# Tuning a minibinder against a phage tail protein

The target is a phage tail protein from Hyphomicrobiales, or possibly one domain of it. The binding site is a mostly helical surface where hydrophobic side chains lie among charged ones, with a short loop at one end.

Target sequence: MPIQLVFSNGQMVAAEGVAKLIAKHRQRVAELERLGKRAMEAEGGDAILLGQKLDAVMAEEASLRRRAAIAPVATISEMKMKAAYFQKLTAHGWCEIDVGDLRALLGSFTKLQS

Starting 77-residue minibinder: MSLSKLGGVSEEALEVIEAMHQILKALIKKNNKKIAEIKKNPDLSEEEKKEKVKGIEEGDWELYREYRKVAKALLSQ

This is the structural model for those sequences.
Amino acid sequence: MPIQLVFSNGQMVAAEGVAKLIAKHRQRVAELERLGKRAMEAEGGDAILLGQKLDAVMAEEASLRRRAAIAPVATISEMKMKAAYFQKLTAHGWCEIDVGDLRALLGSFTKLQS
Amino acid sequence: MSLSKLGGVSEEALEVIEAMHQILKALIKKNNKKIAEIKKNPDLSEEEKKEKVKGIEEGDWELYREYRKVAKALLSQ
């Protein structure tokens, strides 16, 4: 099942698969890097506005990262994709993995059939 | 392409195990830095330091056991 429905805010919405969440997270990390570089060079009012935008992107990055870690995997190929991605994130300068991410990832691997 | 070579363990299973291991090691290293900072913190009592360090070490041990459980399952398949 590549698409699953979940209940959110009183509504049913399609759950995103692990590959799509990784792709979204990769895009958000790239935006975080671009914004971070601009924010460090900005002055005055631009620095304030870029800082606010940076905070929002950082929150979205963290949310997508945890959702990707939680996302179920159906095959060993999907396990490999998720594990390899998070391994690469451990050396990334613009985002960090925490204990909760690893615990979620490991839990998703123990629940392979569900 | 064959995913099993010698010993009956798939190459993909080994890759997953190695990747999980590297993630775990990176997080344990970060936790070791947190422990060092706790021990040097003058605002914490010795009792507070011991309790905070114990919590981190127990969490590391739980993560290691979880990792080993997943790795063993992958090696058996």
């Amino acid at each position: 099942m590549p698409i699953q429905l979940v209940f959110s805010n009183g509504q049913m919405v399609a759950a995103e698969g692990v590959a799509k969440l990784i792709a979204k997270h990769r895009q958000r990390v790239a935006e975080l890097e671009r914004l971070g570089k601009r924010a460090m060079e900005a002055e005055g009012g631009d620095a304030i506005l870029l800082g606010q935008k940076l905070d929002a992107v950082m929150a979205e990055e963290a949310s997508l990262r945890r959702r990707a870690a939680i996302a179920p995997v159906a095959t060993i190929s999907e396990m490999k994709m998720k594990a390899a991605y998070f391994q690469k994130l451990t050396a990334h300068g613009w985002c960090e993995i925490d204990v909760g991410d690893l615990r979620a990832l490991l839990g998703s691997f123990t629940k392979l059939q569900s | 392409m064959s995913l099993s070579k010698l010993g009956g363990v798939s190459e993909e299973a080994l890759e997953v195990i190695e990747a999980m291991h590297q993630i775990l090691k990176a997080l344990i290293k970060k936790n070791n830095k947190k422990i060092a900072e706790i021990k040097k913190n003058p605002d914490l009592s010795e009792e507070e330091k011991k309790e905070k360090v114990k919590g981190i070490e127990e969490g590391d041990w739980e993560l290691y056991r979880e990792y080993r459980k997943v790795a063993k399952a992958l090696l058996s398949q």

The binder meets the site with its second helix (including positions 12–30) and its third (including 62–74). Residues named here with numbers of 76 or above belong to the target, and lower numbers to the binder.

Every structure and binding outcome here is a computational prediction, not a measurement. Each candidate is made from and compared with the parent, the best design so far, which stays in place unless a replacement is named.

## 1. What does tryptophan do at position 16?

p.Val16Trp is predicted to impair binding severely. Val16 nestles against the target's Met79, Lys80 and Phe109, whereas the mutant cannot be placed on the target with confidence. The large indole ring probably does not fit.

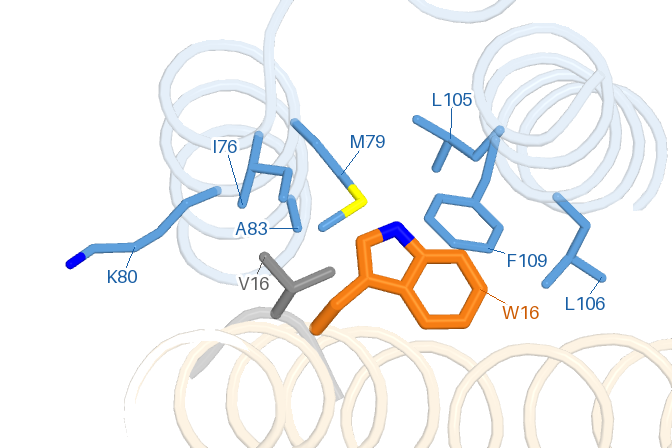
p.Val16Trp near Met79, Lys80 and Phe109, with the old side chain gray, the new one orange and target residues blue. Each close-up shows one of several predicted models, with close polar atoms joined by dashes; the discussion ignores those that don't recur across predictions.

## 2. Can methionine stand in for Glu62?

p.Glu62Met is predicted to impair binding. Glu62 forms a salt bridge with the target's Arg103, while neutral methionine finds no lasting partner. Losing the charge pair is the likely cost.

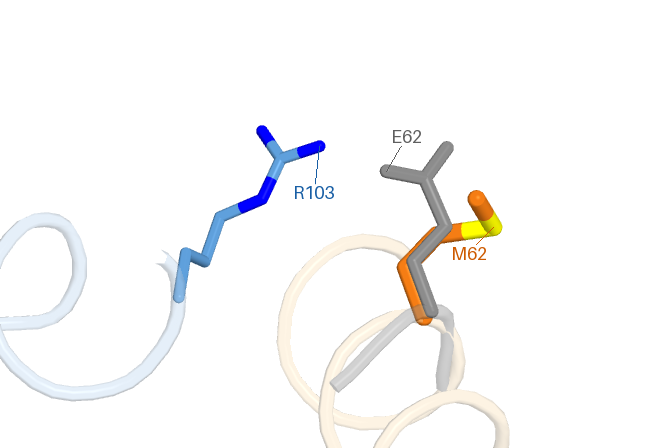
p.Glu62Met beside Arg103.

## 3. How do aromatics fare at positions 12 and 66?

For p.Glu12Phe/p.Glu66Tyr, binding is predicted to be greatly impaired. In the parent, Glu12 rests on Ile76 and Glu66 pairs with Arg103. With both acids replaced by rings, no reliable complex emerges, and either mutation could be responsible.

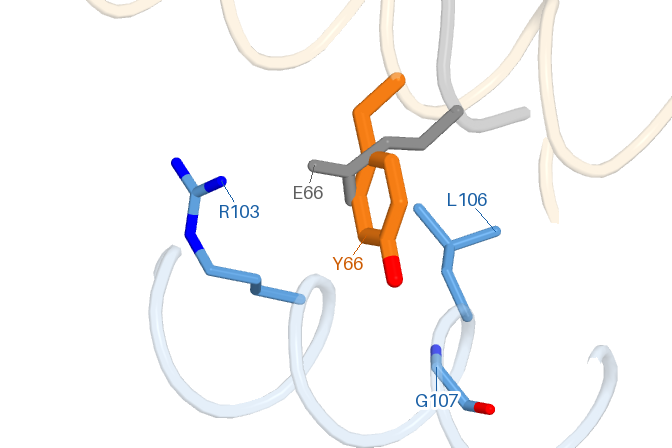
p.Glu66Tyr near Arg103 and Leu106.

## 4. What about leucine at 26 and glutamate at 30?

p.Ala26Leu/p.Lys30Glu is predicted to impair binding. Leu26 touches Thr90, as alanine does. Lys30 supplies a salt bridge to Glu96 and a hydrogen bond to the Ile97 backbone, and Glu30 keeps neither. The target's acidic loop may repel it, though the mutations are not tested separately.

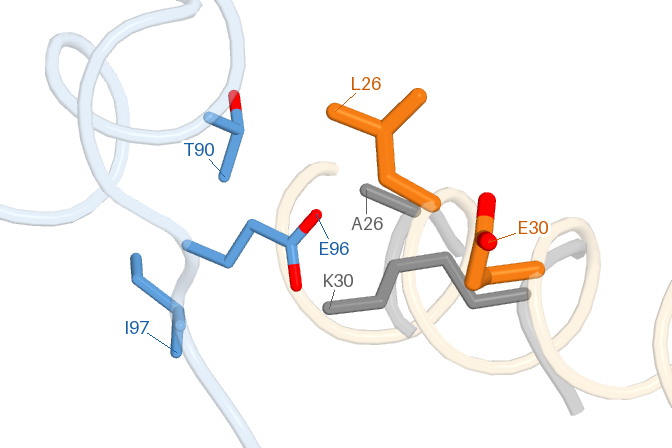
p.Ala26Leu/p.Lys30Glu with Thr90, Glu96 and Ile97.

## 5. Can Ile23 and Leu27 trade side chains?

p.Ile23Leu/p.Leu27Ile leaves predicted binding about the same. Leu23 keeps Phe86, Gln87 and Leu102 but loses Thr90, and Ile27 retains Ile97, Asp98 and Leu102. Elsewhere, Glu66 exchanges its Arg103 salt bridge for contact with Leu106. The swap preserves size and hydrophobicity, which may explain the tolerance.

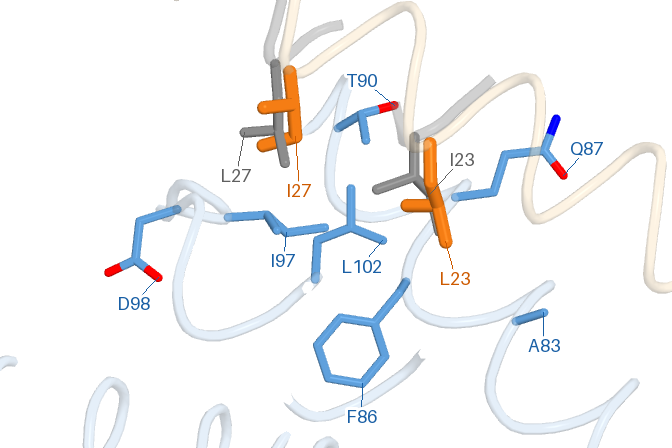
p.Ile23Leu/p.Leu27Ile among Phe86, Gln87, Ile97 and Leu102.

## 6. What do leucine at 20 and valine at 27 bring?

p.Met20Leu/p.Leu27Val is predicted to improve binding, and this candidate becomes the parent. Leu20 adds Leu105 to methionine's partners, Leu106 and Phe109. Val27 keeps Leu102 and trades Ile97 and Asp98 for Val99. Both shifts toward hydrophobic neighbors plausibly help, even though Glu66 loses its salt bridge.

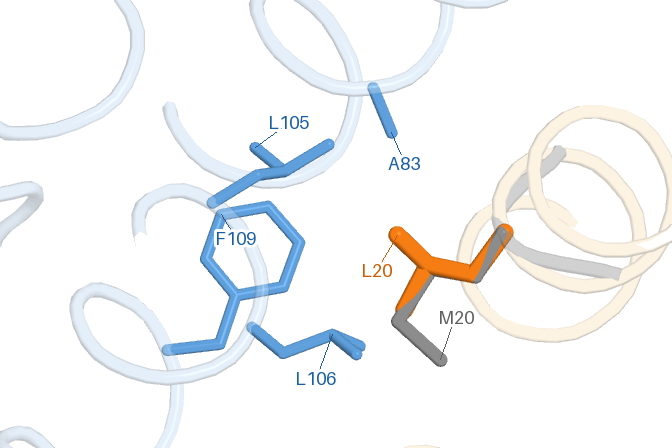
p.Met20Leu with Leu105, Leu106 and Phe109.

## 7. How does threonine fare at position 20?

With p.Leu20Thr, predicted binding is essentially unchanged. The smaller, more polar threonine only grazes leucine's partners Leu105, Leu106 and Phe109, while Ile23 gains Ala83. Close packing at position 20 therefore seems optional.

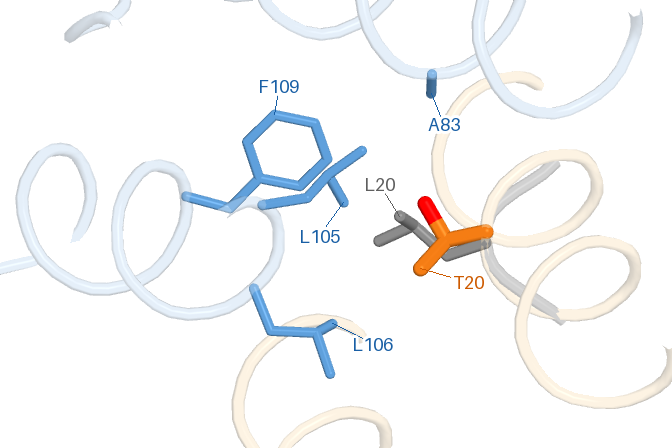
p.Leu20Thr near Ala83, Leu105, Leu106 and Phe109.

## 8. What happens with tyrosines at 16 and 26?

p.Val16Tyr/p.Ala26Tyr is predicted to impair binding drastically. Val16 sits against Met79, Lys80 and Phe109, and Ala26 against Thr90, but the mutant has no trustworthy binding mode. The echo of candidate 1 suggests crowding at 16, without clearing Tyr26.

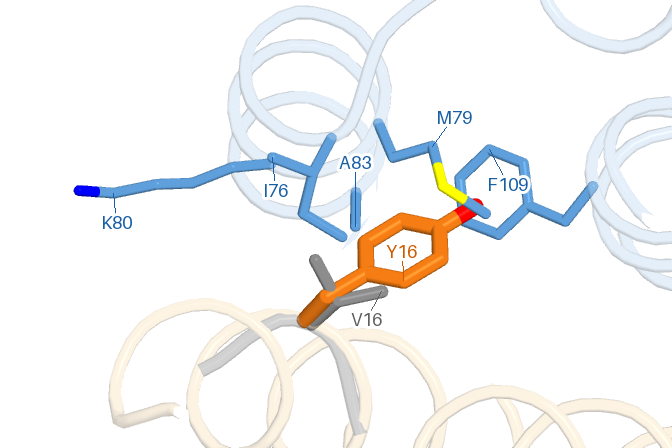
p.Val16Tyr, overlaid on the parent's pose, near Met79, Lys80 and Phe109.

## 9. How does phenylalanine compare with Leu63?

The prediction is that p.Leu63Phe impairs binding sharply. The ring keeps leucine's partners Val99, Leu102 and Arg103, but the binder's Ile23 and Leu24 both lose Leu102. Extra bulk on the third helix may hold the second away from the target.

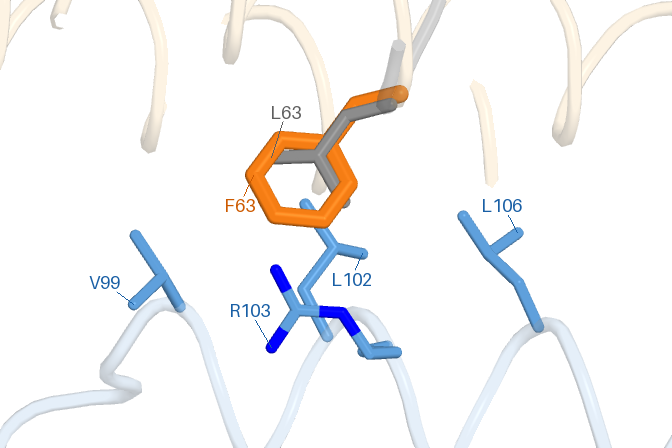
p.Leu63Phe with Val99, Leu102 and Arg103.

## 10. What follows from lysine at 15 and isoleucine at 70?

p.Glu15Lys/p.Val70Ile is predicted to impair binding. Glu15's salt bridge with Lys80 gives way to a glancing encounter between like charges. Ile70 keeps Leu106 and Phe109 and adds Thr110, so the charge reversal is the likelier, though unproven, cause.

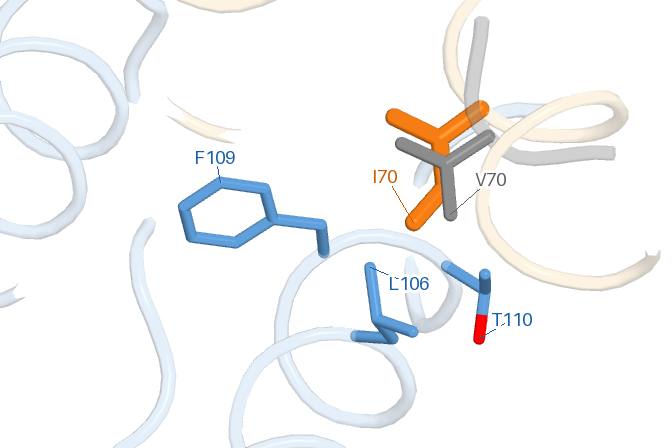
p.Val70Ile with Leu106, Phe109 and Thr110.

## 11. How do methionine at 26 and threonine at 70 fare?

Binding is predicted to be impaired by p.Ala26Met/p.Val70Thr. Position 26 still touches Thr90, and position 70 still touches Leu106 and Phe109. Glu66 regains its salt bridge, while Ile23 loses Leu102. A hydroxyl against hydrophobic neighbors may be costly, but the contacts give no clear answer.

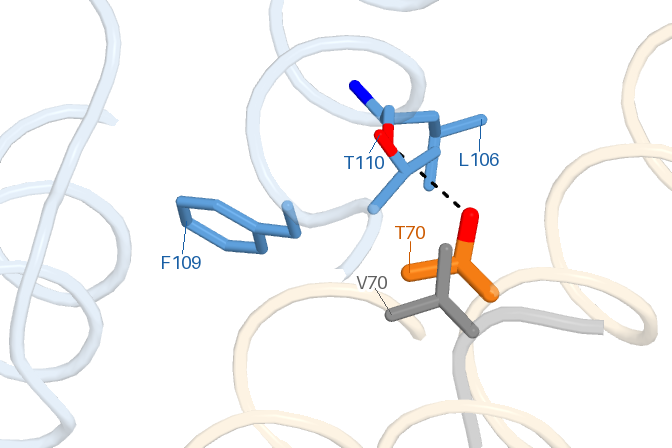
p.Val70Thr with Leu106, Phe109 and Thr110.

## 12. What about valine at 23 and glutamate at 63?

p.Ile23Val/p.Leu63Glu is predicted to impair binding heavily. Val23 trades Leu102 for Ile97, and Glu63 gains a salt bridge with Arg103 but loses Val99. Leu20 also parts from Leu106, and Leu24 from Leu102. The new charge pair apparently cannot offset the disturbed hydrophobic packing.

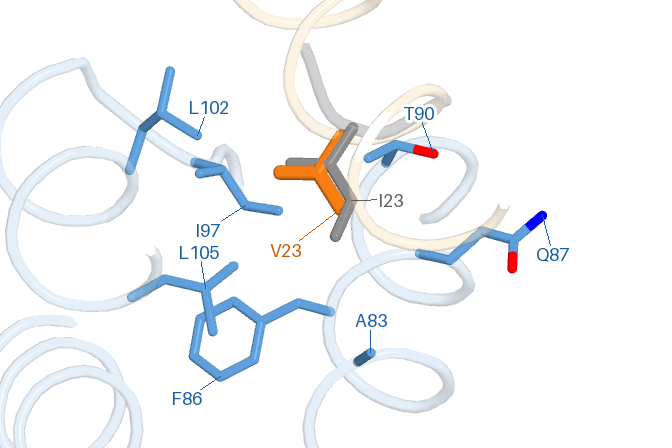
p.Ile23Val among Phe86, Gln87, Ile97 and Leu102.

## 13. Can serine replace Leu24?

p.Leu24Ser makes no appreciable difference to predicted binding. Serine only brushes Leu102, leucine's sole partner. Ile23 also loses Leu102, while the binder's Tyr67 gains Leu106. Those same Leu102 contacts vanish in candidate 9, so their loss alone probably does not explain that result.

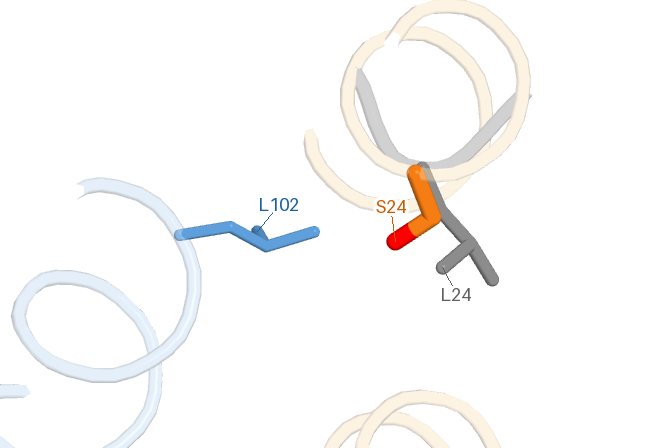
p.Leu24Ser beside Leu102.

## 14. What does glycine do at position 73?

p.Ala73Gly is predicted to improve binding, giving a new parent. Removing the methyl group leaves only a faint touch on Gln113, and Tyr67 gains Leu106. Glycine usually destabilizes helices, but here it may let the third helix settle closer. Tyr67's contact is insufficient as an explanation, since it also appears in candidates 12 and 13.

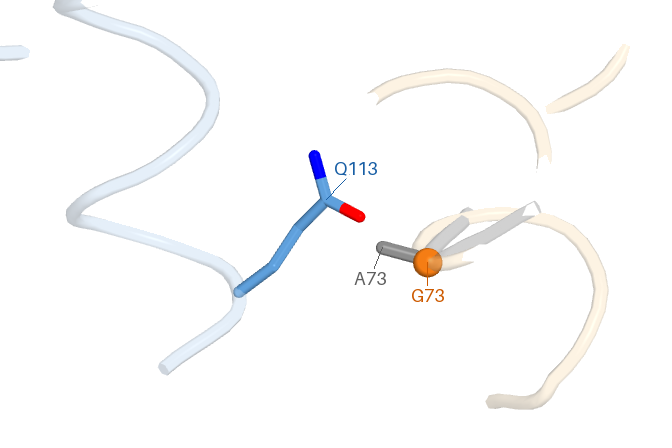
p.Ala73Gly beside Gln113.

## 15. How does Phe63 behave in this parent?

p.Leu63Phe is again predicted to impair binding, though less severely. The ring adds Leu106 to leucine's partners, and Ile23 picks up Ala83 and Leu105. However, Ile23 and Leu24 lose Leu102, and Glu62 loses its salt bridge. The ring seems to displace its neighbors here too.

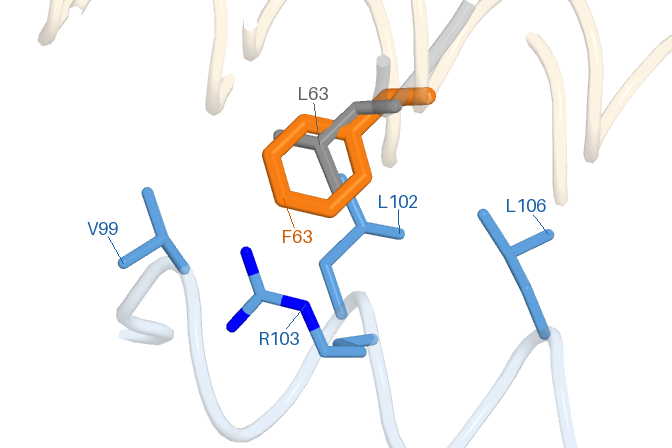
p.Leu63Phe with Val99, Leu102, Arg103 and Leu106.

## 16. What comes of methionine at 19 and glycine at 70?

A large impairment of binding is predicted for p.Ala19Met/p.Val70Gly. Met19 extends beyond Ala83 and Gln87 to Lys80 and Ala84, while Glu15 no longer lies snugly against Lys80. Gly70 gives up Leu106 and Phe109, scarcely reaching Thr110. Crowding at 19 and a cavity at 70 could both contribute.

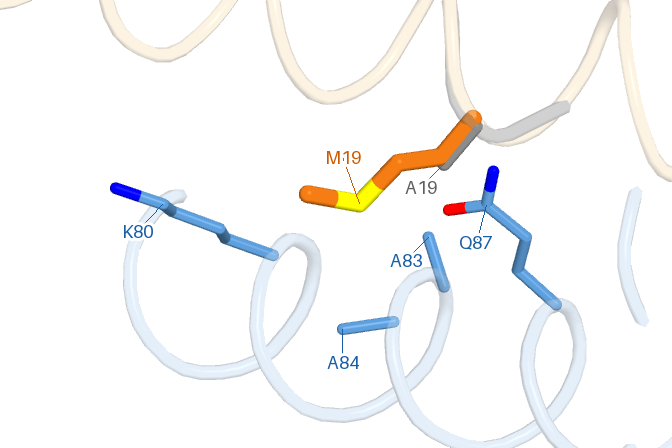
p.Ala19Met with Lys80, Ala83, Ala84 and Gln87.

## 17. How do charges fare at positions 19 and 22?

p.Ala19Glu/p.Gln22Lys is predicted to impair binding. Glu19 adds Ala84 to Ala83 and Gln87, and Lys22 keeps glutamine's contact with Gln87. Neither forms a salt bridge with the target, so they may pay to shed water with little in return.

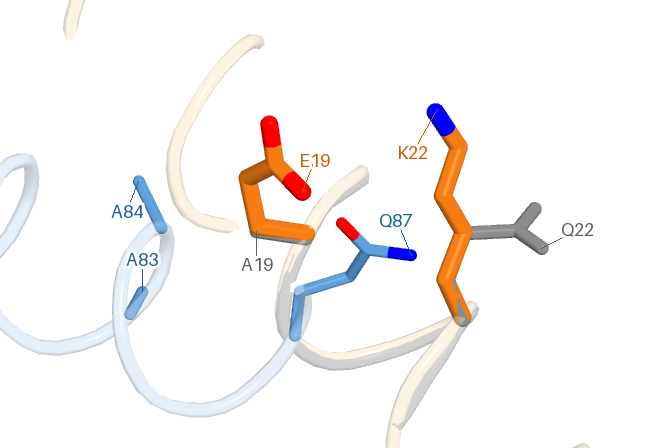
p.Ala19Glu/p.Gln22Lys with Ala83, Ala84 and Gln87.

## 18. What about serine at 26 and methionine at 30?

p.Ala26Ser/p.Lys30Met is predicted to improve binding, and both mutations are kept. Ser26 stays on Thr90, while Met30 trades lysine's Glu96 salt bridge for packing against Asp98. The contacts do not show which mutation helps. That bridge appears dispensable, so candidate 4 more likely suffers from its added negative charge or bulkier residue 26.

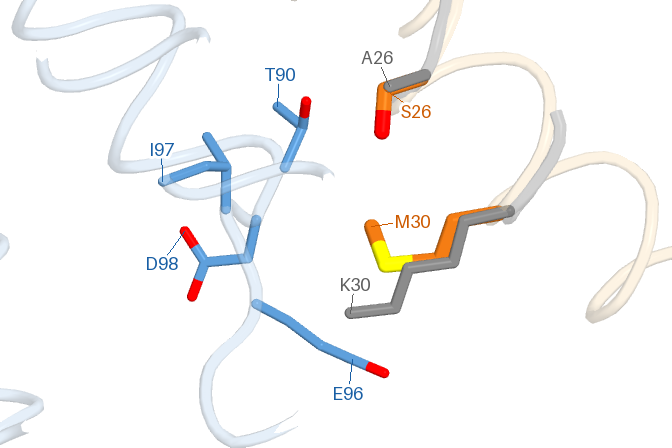
p.Ala26Ser/p.Lys30Met with Thr90, Glu96, Ile97 and Asp98.

## The final design

Candidate 18 is the best overall, carrying p.Met20Leu/p.Ala26Ser/p.Leu27Val/p.Lys30Met/p.Ala73Gly. Its interface is modelled with confidence, and its predicted binding is greatly improved over the start.

Final sequence: MSLSKLGGVSEEALEVIEALHQILKSVIKMNNKKIAEIKKNPDLSEEEKKEKVKGIEEGDWELYREYRKVAKGLLSQ

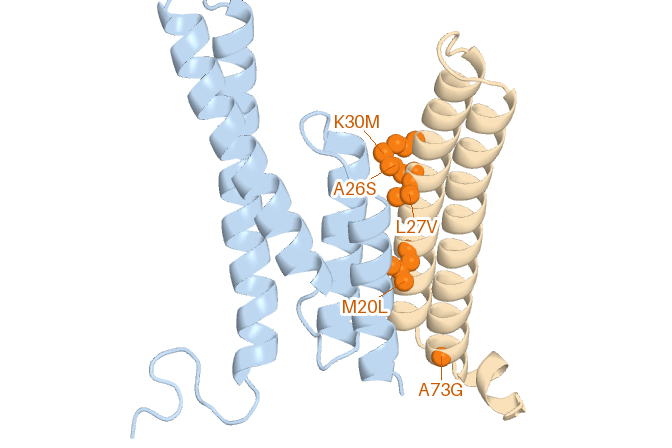
The final complex, with the target pale blue, the binder pale orange and side chains that differ from the start as orange spheres.

## What this target wants

The predictions favor modestly sized aliphatic side chains along the target's hydrophobic stretch. Val16 meets Met79 and Phe109, Ile23 meets Phe86 and Leu102, Val27 and Leu63 cover Val99 and Leu102, and Val70 lies on Leu106 and Phe109. Leu20 and Leu24 join this packing, but each tolerates a smaller polar residue.

They also favor acids facing the target's basic residues: Glu62 for Arg103 and probably Glu15 for Lys80. The salt bridges from positions 30 and 66 appear expendable, and methionine is accommodated at 30. Small residues are favored at 73 and, on the evidence of paired mutations only, at 19 and 26.

The clearest thing to avoid is aromatic bulk at 16 or 63. With less certainty, the predictions also disfavor negative charge at 19, 30 or 63, and a polar or missing side chain at 70. Added contacts alone are a poor guide, since several candidates gain them while predicted binding worsens.